Side-chain swaps in a minibinder against the prophage integrase IntA

The starting design is a helical minibinder of 89 residues that rests its second and third helices, and the loop between them, against a set of strands and loops in the Pseudomonas prophage integrase IntA. All structures and effects on binding described here come from computational prediction, not from laboratory measurement.

The target, which may be one domain of the protein: MPLLEFTARHARTIGKNYTLGDFDGLSLWVTKAGGKLWLFRYYWEGRQQRMSFGAYPDVSLKHARERRDEARELLAENINPCAHRKQARQEAEAEVKWGNFRSALGSTIY

The starting design: SVEEYIKEIEEEIKELKEEKKEFKEVYKKSKKGYSEELYKNVEGTVDALIEEKEEEIEIIKKDGKPPDYNYIDAESFLDTLKEIIKKLQ

Co-folded model of the target and the binder:
């Protein structure tokens, strides 16, 4: 049964951690203290992995589903979504560093 | 190796603790009137992530290998927390 926006918004702690499932590996992790974190569960090399997509409500149900769908596309291509995101972050950090370096050199890089 | 894997988890825990500490300081000083519910939700989620990762370390030490399922990547939450901290300033 798909997770409803109403259910995600009104979920409360029950004194222990629990999950509210959506489709295709997406769930909302409701913590003992009342925090809400989007998790995507998948298998990689015979081991179950859980990847976080951010905290509700900062990341909406719609956006969490979009991230789930993107991760599933990577899985269909036999690419580990967690590793892919880490690599993408490292490349973005390198690009910022390169951009800062280029800015310091002025117009000589053309 | 198992030791390198544990070290990675310990580094994630350290980062979570550091961001929690910074969030507390920024929240206390903020003049923007963010709700106590936001504070409680953020603190609770950080604590739960730390507990999960501490439990993962204990399982690895006991079993000599990672569990079949319990890797939680805290990266997206840390990014969210950094954005919240920025907005509070």
């Amino acid at each position: 049964m798909p997770l409803l926006e109403f259910t995600a918004r009104h979920a409360r702690t029950i004194g222990k951690n629990y999950t509210l499932g959506d489709f295709d590996g997406l769930s909302l992790w409701v913590t003992k203290a009342g925090g809400k974190l989007w998790l995507f569960r998948y298998y990689w090399e015979g081991r179950q992995q859980r990847m976080s997509f951010g905290a509700y409500p900062d990341v909406s149900l719609k956006h969490a589903r979009e991230r789930r769908d993107e991760a599933r596309e990577l899985l269909a291509e036999n690419i580990n979504p967690c590793a892919h995101r880490k690599q993408a972050r490292q490349e973005a950090e390198a690009e910022v560093k390169w951009g800062n370096f280029r800015s310091a050199l002025g117009s000589t890089i053309y | 190796s198992v030791e390198e894997y544990i070290k990675e988890i310990e580094e994630e825990i350290k980062e979570l603790k550091e961001e929690k500490k910074e969030f507390k300081e920024v929240y206390k000083k903020s003049k923007k009137g963010y709700s106590e519910e936001l504070y409680k939700n953020v603190e609770g989620t950080v604590d739960a992530l730390i507990e999960e990762k501490e439990e993962e370390i204990e399982i690895i030490k006991k079993d000599g290998k990672p569990p079949d399922y319990n890797y939680i990547d805290a990266e997206s939450f840390l990014d969210t927390l950094k954005e919240i901290i920025k907005k509070l300033q």

From helix 2 of the binder, N41 hydrogen bonds to the target backbone at K36 and Y56, while T45, A48 and L49 cover a patch formed by target W29, T31 and L37. In the binder's loop, I72 lies against target W29, L39 and R50, and D73 pairs backbone to backbone with target R50 and S52. Helix 3 sets F77 against target L37 and A55, and T80 against target D58. Each mutant carries one or more swaps in the binder and is compared with the design it is made from, the best so far, called the reference.

Adding A48M to the binder should make binding weaker. The alanine sits against target W29 and T31, and with methionine in its place the binder cannot be positioned with confidence. A likely reading is that the helix runs too close to the target here to admit a long side chain.

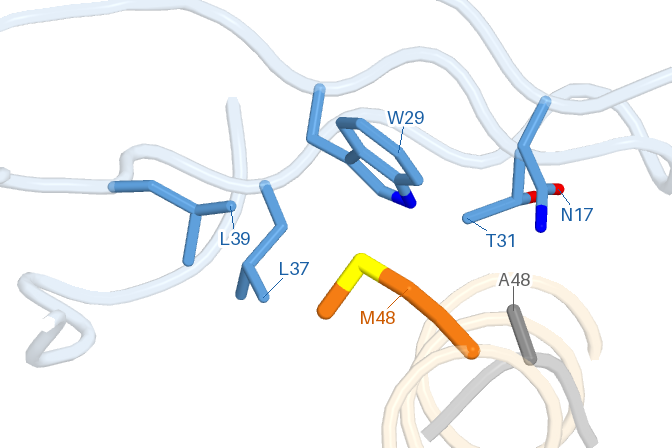
The A48M swap near target W29, T31 and L37, with the old side chain in gray, the new one in orange and target residues in blue. Each close-up shows one of several predicted models, with close polar atoms joined by dashes; only those that persist from model to model count as bonds in the text.

What the I72Y/E75G/F77I mutant is predicted to do to binding, relative to the reference, is reduce it. The swaps alter the hydrophobic contacts of I72 with target W29 and L39 and of F77 with target L37, and remove the charge that pairs E75 with target R89. No reliable binding arrangement emerges, and the loss cannot be assigned to any one swap.

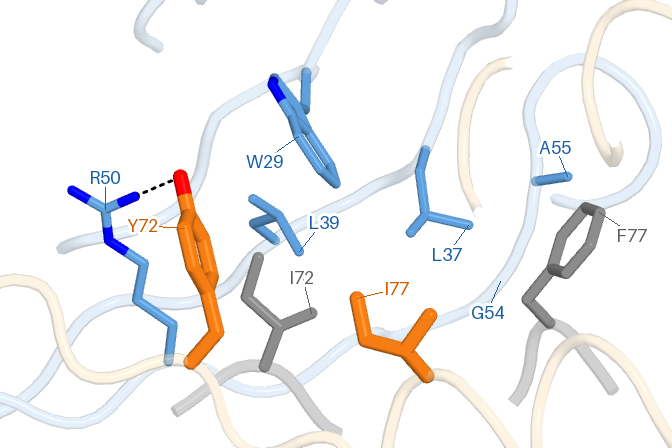
The I72Y and F77I swaps with target W29, L37, L39, R50 and A55.

In the G44P mutant, predicted recognition of the target is poorer than in the reference. The glycine only grazes target T31 and A33, yet proline leaves the binder's placement uncertain. Proline adds bulk and lacks the amide hydrogen that a helix uses, so it may crowd the target or distort helix 2.

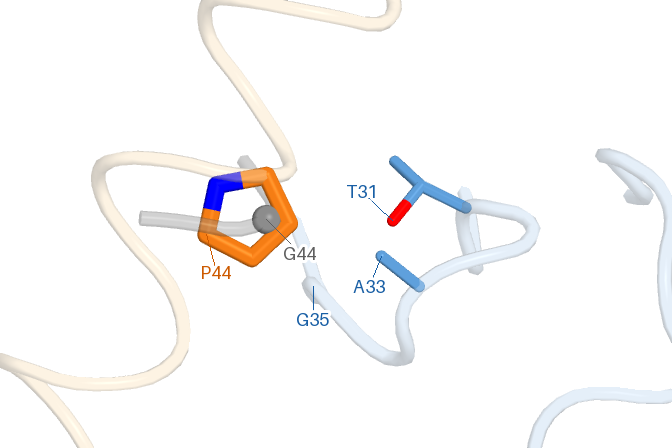
The G44P swap beside target T31, A33 and G35.

Introducing E52D should weaken binding. The glutamate lies along target W29 and forms a salt bridge with target R50, whereas the aspartate version finds no dependable position on the target. The charge is unchanged, which suggests that the shorter reach of aspartate, or its lower preference for helices, is responsible.

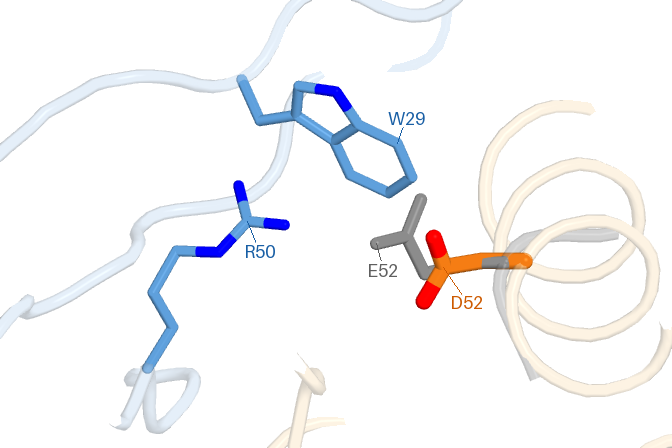
The E52D swap with target W29 and R50.

The expected effect of A48E is to reduce binding relative to the reference. As with methionine, the modelled complex becomes uncertain once the alanine facing target W29 and T31 is replaced. Burying a charge may add a cost, but limited room would explain both results.

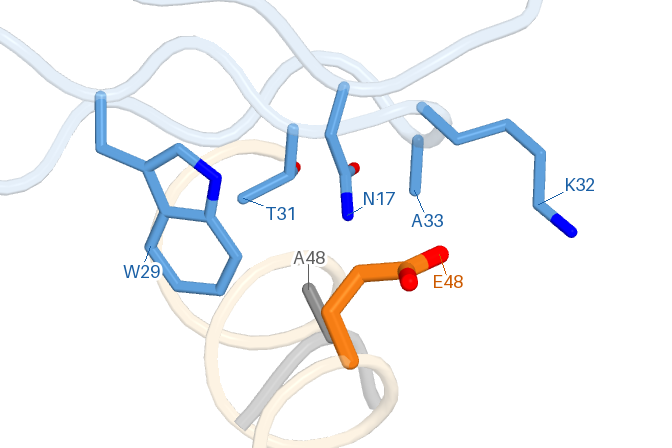
The A48E swap near target W29, T31 and K32.

In the N41S mutant, recognition of the target is predicted to improve, and this design becomes the reference. Serine keeps the hydrogen bonds to the backbone of target K36 and Y56. Binder E37 gains a salt bridge with target K36 and a contact with P57, and the backbone of binder G44 now bonds to target T31, although binder L49 leaves target L37. The shorter side chain plausibly lets this end of helix 2 settle closer.

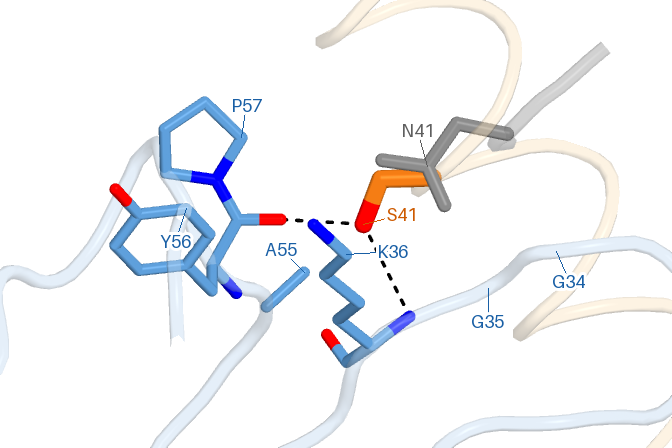
The N41S swap among target G35, K36, Y56 and P57.

Adding G44M to this reference should make binding weaker. Methionine reaches target A33 and G34, and binder L38 picks up target D58, but the backbone hydrogen bond to target T31 disappears, as does the salt bridge from binder E37 to target K36. Together with the proline result, this suggests that glycine suits the site by allowing a close approach.

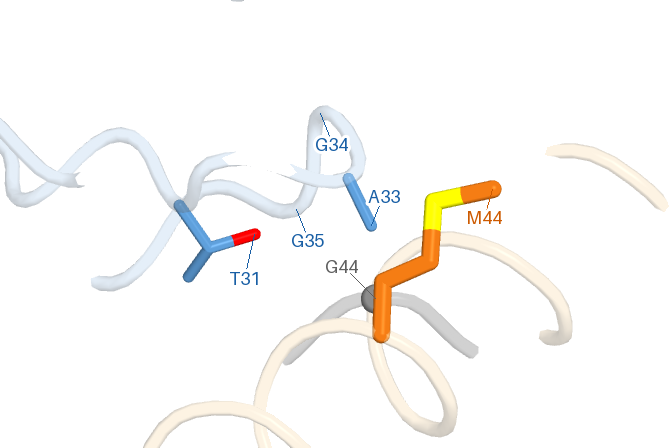
The G44M swap with target T31, A33 and G34.

What E51H does to computed binding is reduce it. The glutamate makes only glancing contact with target K32, and the histidine has no lasting partner on the target. The contacts explain little here, though losing a negative charge near a lysine could matter.

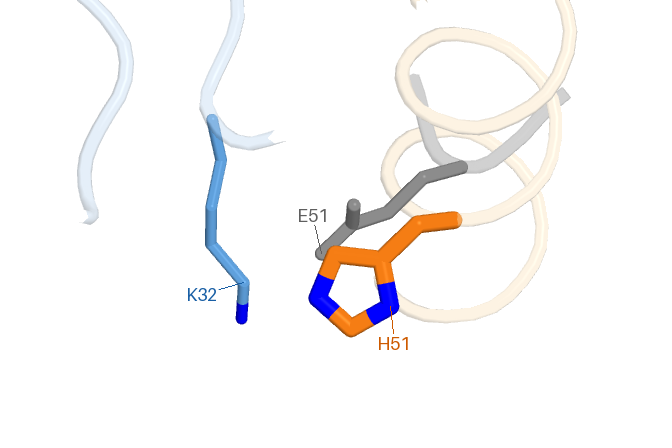
The E51H swap beside target K32.

In the P67A/N70P/Y71F mutant, modelled recognition is better than in the reference, and all three swaps are carried forward. Like the asparagine, P70 rests against target Q48 and Q49, but a hydrogen bond to the Q48 backbone gives way to one from its own backbone to target R50. Binder A67 and F71 only brush target R47 and R50, respectively. Elsewhere, binder E37 loses its salt bridge with target K36, and binder E52 its contact with target W29. Proline may hold the loop in a suitable shape, though its share of the gain is not isolated.

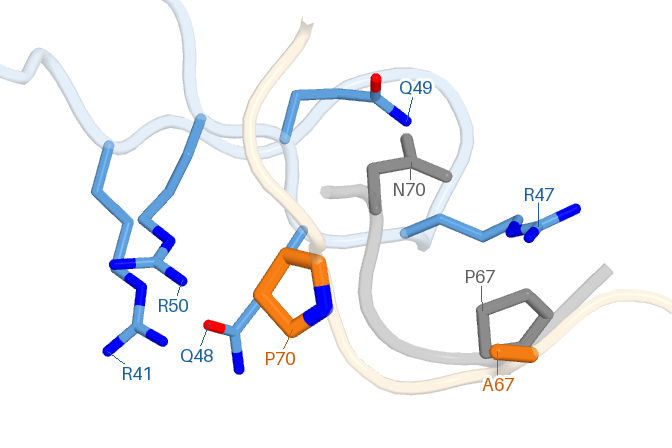
The N70P and P67A swaps along target R47, Q48, Q49 and R50.

Adding E37T/E52D/D79N should make binding far weaker. In the reference, these binder positions supply a contact with target P57 and salt bridges with target R50 and R89, respectively, while the mutant cannot be placed reliably. Removing negative charge opposite a basic surface is a plausible cause. E52D was also unfavorable alone, but the size of this loss cannot be pinned on it.

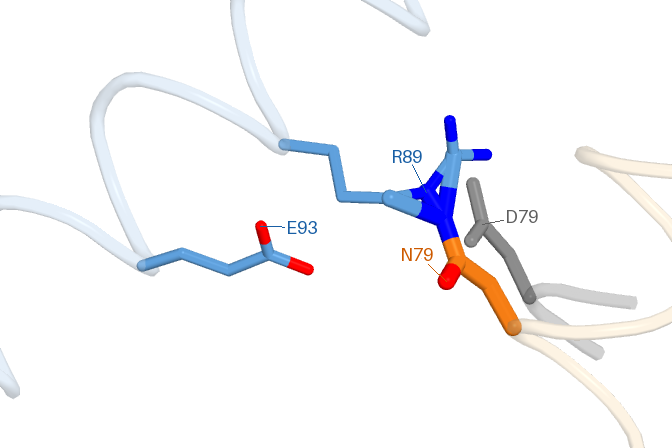
The D79N swap with target R89 and E93.

Relative to the reference, S41N/P70N/T80D is predicted to reduce binding. Binder D80 adds hydrogen bonds to target S52 and G54 and a salt bridge with target R85, and binder N70 remains bonded to target R50. Helix 2 fares less well, as N41 and T45 lack the bonds to the target K36 backbone and G44 loses its bond to target T31. Those losses may outweigh the gains, consistent with the earlier preference for serine at position 41, but the swaps are not separated here.

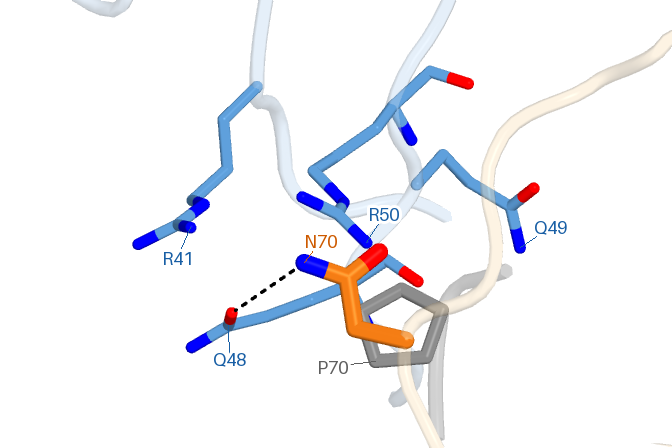
The P70N swap beside target Q48, Q49 and R50.

In the I84L mutant, recognition of the target is expected to improve, making it the new reference. Leucine lies against target D58 just as isoleucine does, and binder L38 now meets D58 as well. The different branching may help helices 2 and 3 fit together around this target loop, although the change in contacts is modest.

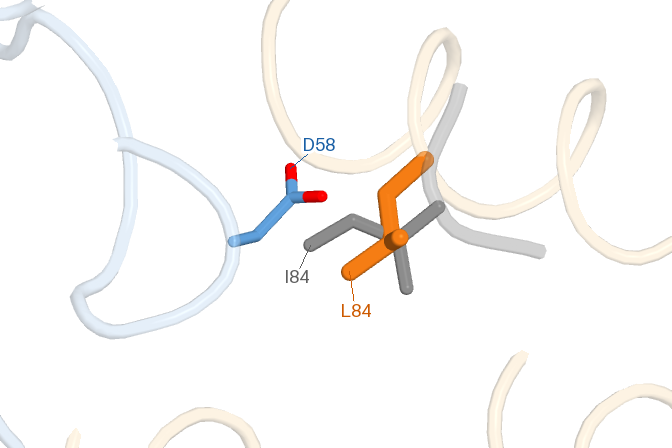
The I84L swap next to target D58.

Putting P70L into the binder should weaken binding. Leucine touches target Q48 and Q49 but lacks proline's backbone hydrogen bond to target R50, which also loses its salt bridge with binder E52 and its hydrogen bond with binder Y69. A more flexible loop may be less well arranged around that arginine.

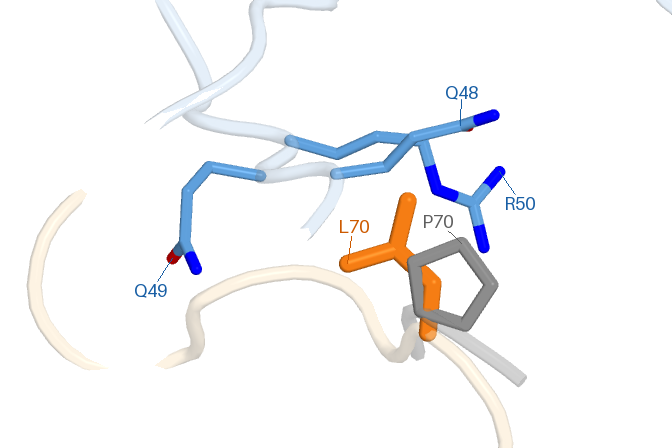
The P70L swap with target Q48, Q49 and R50.

What P70K does to predicted binding is likewise to reduce it. Lysine retains the backbone bond to target R50 but brings a positive charge close to target R47, and the salt bridge from binder E52 to R50 is lost. Repulsion may contribute, although loss of proline's rigidity would better account for both lysine and leucine.

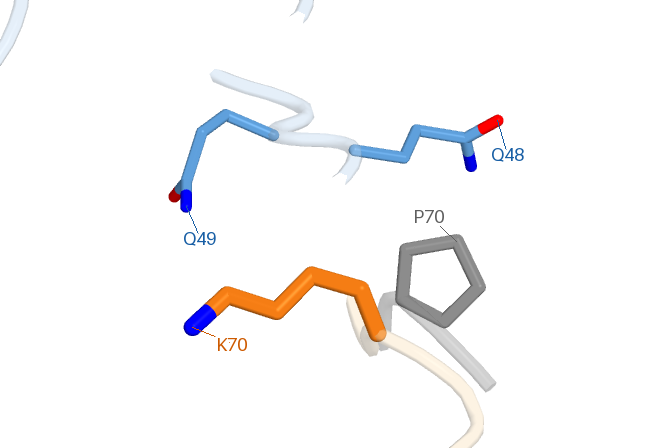
The P70K swap near target Q48 and Q49.

In the I72L mutant, computed recognition is poorer than in the reference. Leucine keeps target L39 and R50 but exchanges W29 for M51 and S52, and the backbone hydrogen bonds from binder P70 and D73 to target R50 are lost. The two side chains are the same size, so shape appears to matter, with isoleucine reaching the tryptophan while leaving the loop paired with the target strand.

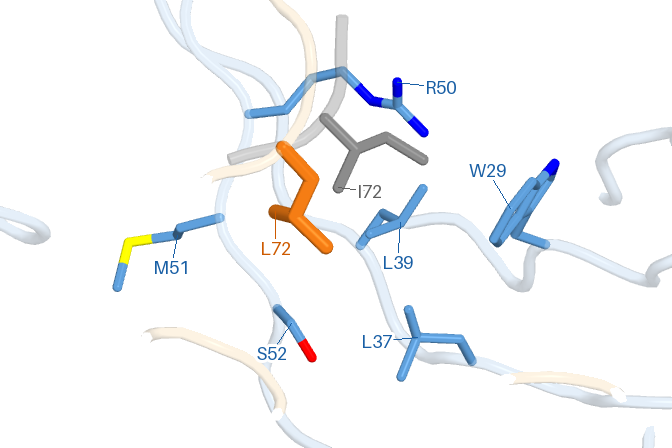
The I72L swap among target W29, L39, R50, M51 and S52.

Adding L38Y/S41Q/T80S should make binding much weaker. Binder Y38 hydrogen bonds to target D58 in place of leucine's contacts with P57 and D58. Binder Q41 lies against target G34 and G35 without serine's bonds to K36 and Y56, and S80 scarcely reaches target G54, which threonine contacts. Binder G44 and T45 lose their hydrogen bonds to the target too. The pattern suggests a displaced helix 2, though no single swap can be held responsible.

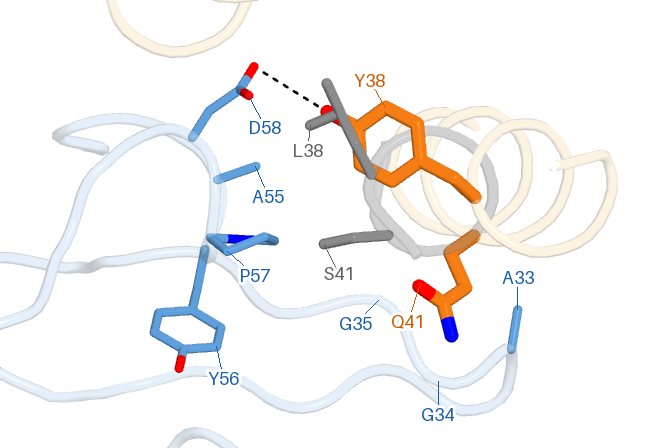
The S41Q and L38Y swaps with target G34, G35, Y56, P57 and D58.

The modelled effect of L84S is to reduce binding relative to the reference. Serine replaces leucine's packing against target D58 with a hydrogen bond. Binder T45 touches target G35 and K36 but loses its bond to the K36 backbone, and binder L49 leaves target W29. Hydrophobic bulk at position 84 may therefore help keep the neighbouring helix seated.

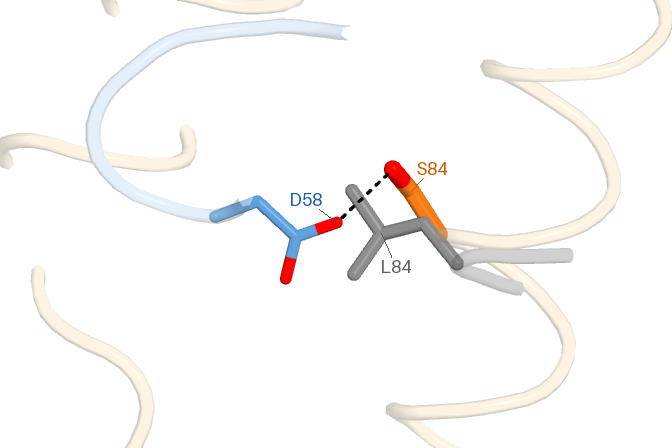
The L84S swap beside target D58.

In the T80N mutant, predicted recognition is improved over the reference, and the swap is kept. Threonine simply rests against target G54, whereas asparagine preserves that contact and adds hydrogen bonds to target S52 and the G54 backbone. Binder P70 now touches target R50 without a hydrogen bond, and binder E52 loses its salt bridge to it. The amide's new bonds apparently outweigh these losses, so neither of those links to R50 seems essential.

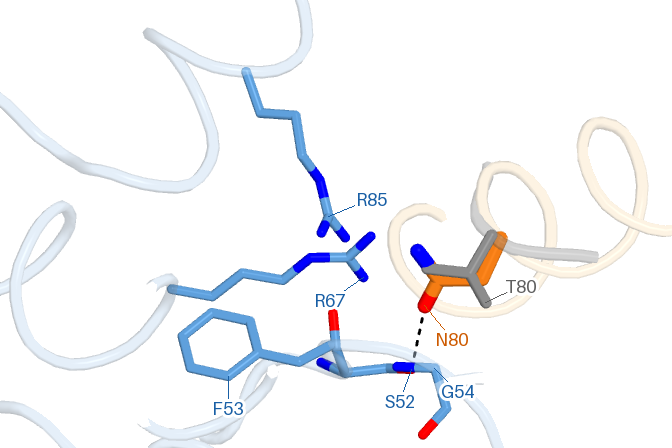
The T80N swap with target S52, F53, G54 and R85.

The best design overall carries N41S/P67A/N70P/Y71F/T80N/I84L. It is predicted to bind far better than the starting design, and its interface is modelled with confidence.

Its sequence is: SVEEYIKEIEEEIKELKEEKKEFKEVYKKSKKGYSEELYKSVEGTVDALIEEKEEEIEIIKKDGKPADYPFIDAESFLDNLKELIKKLQ

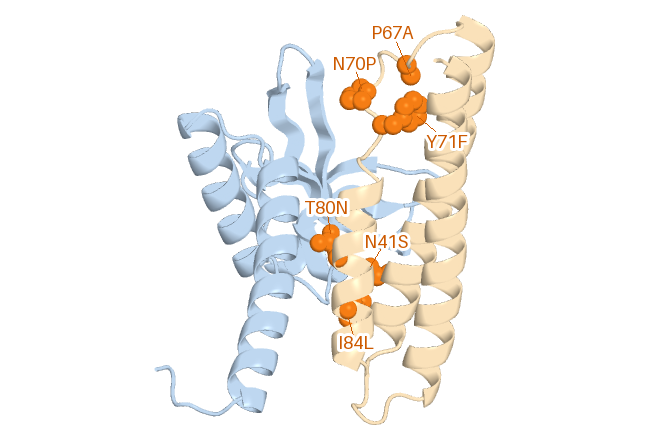
The whole final complex, with the target in pale blue, the binder in pale orange and the side chains that differ from the start as orange spheres.

The predictions favor a binder whose helix 2 can lie close to the target. That means small residues on the contact face: serine at 41 to bond with the backbone of target K36 and Y56, glycine at 44 beside target T31, and alanine at 48 over target W29. The target's hydrophobic patch of W29, L37 and L39 is also covered by binder T45, L49, I72 and F77, with isoleucine preferred to leucine at 72. In the binder's loop, proline is favored at 70, and D73 pairs its backbone with target R50. Helix 3 does best with an amide at 80 for target S52 and G54, and with leucine at 84, although that leucine has no steady target contact in the final model.

Around this core, the favored design has complementary charges, with binder E51, E75 and D79 facing target K32, K86 and R89, and binder K87 facing target D58. The predictions argue against enlarging binder positions 41, 44 or 48, shortening E52, replacing P70, putting a small polar residue at 84, or removing acidic residues from the rim. Above all, they give little reward for new contacts that come at the expense of the hydrogen bonds seating helix 2.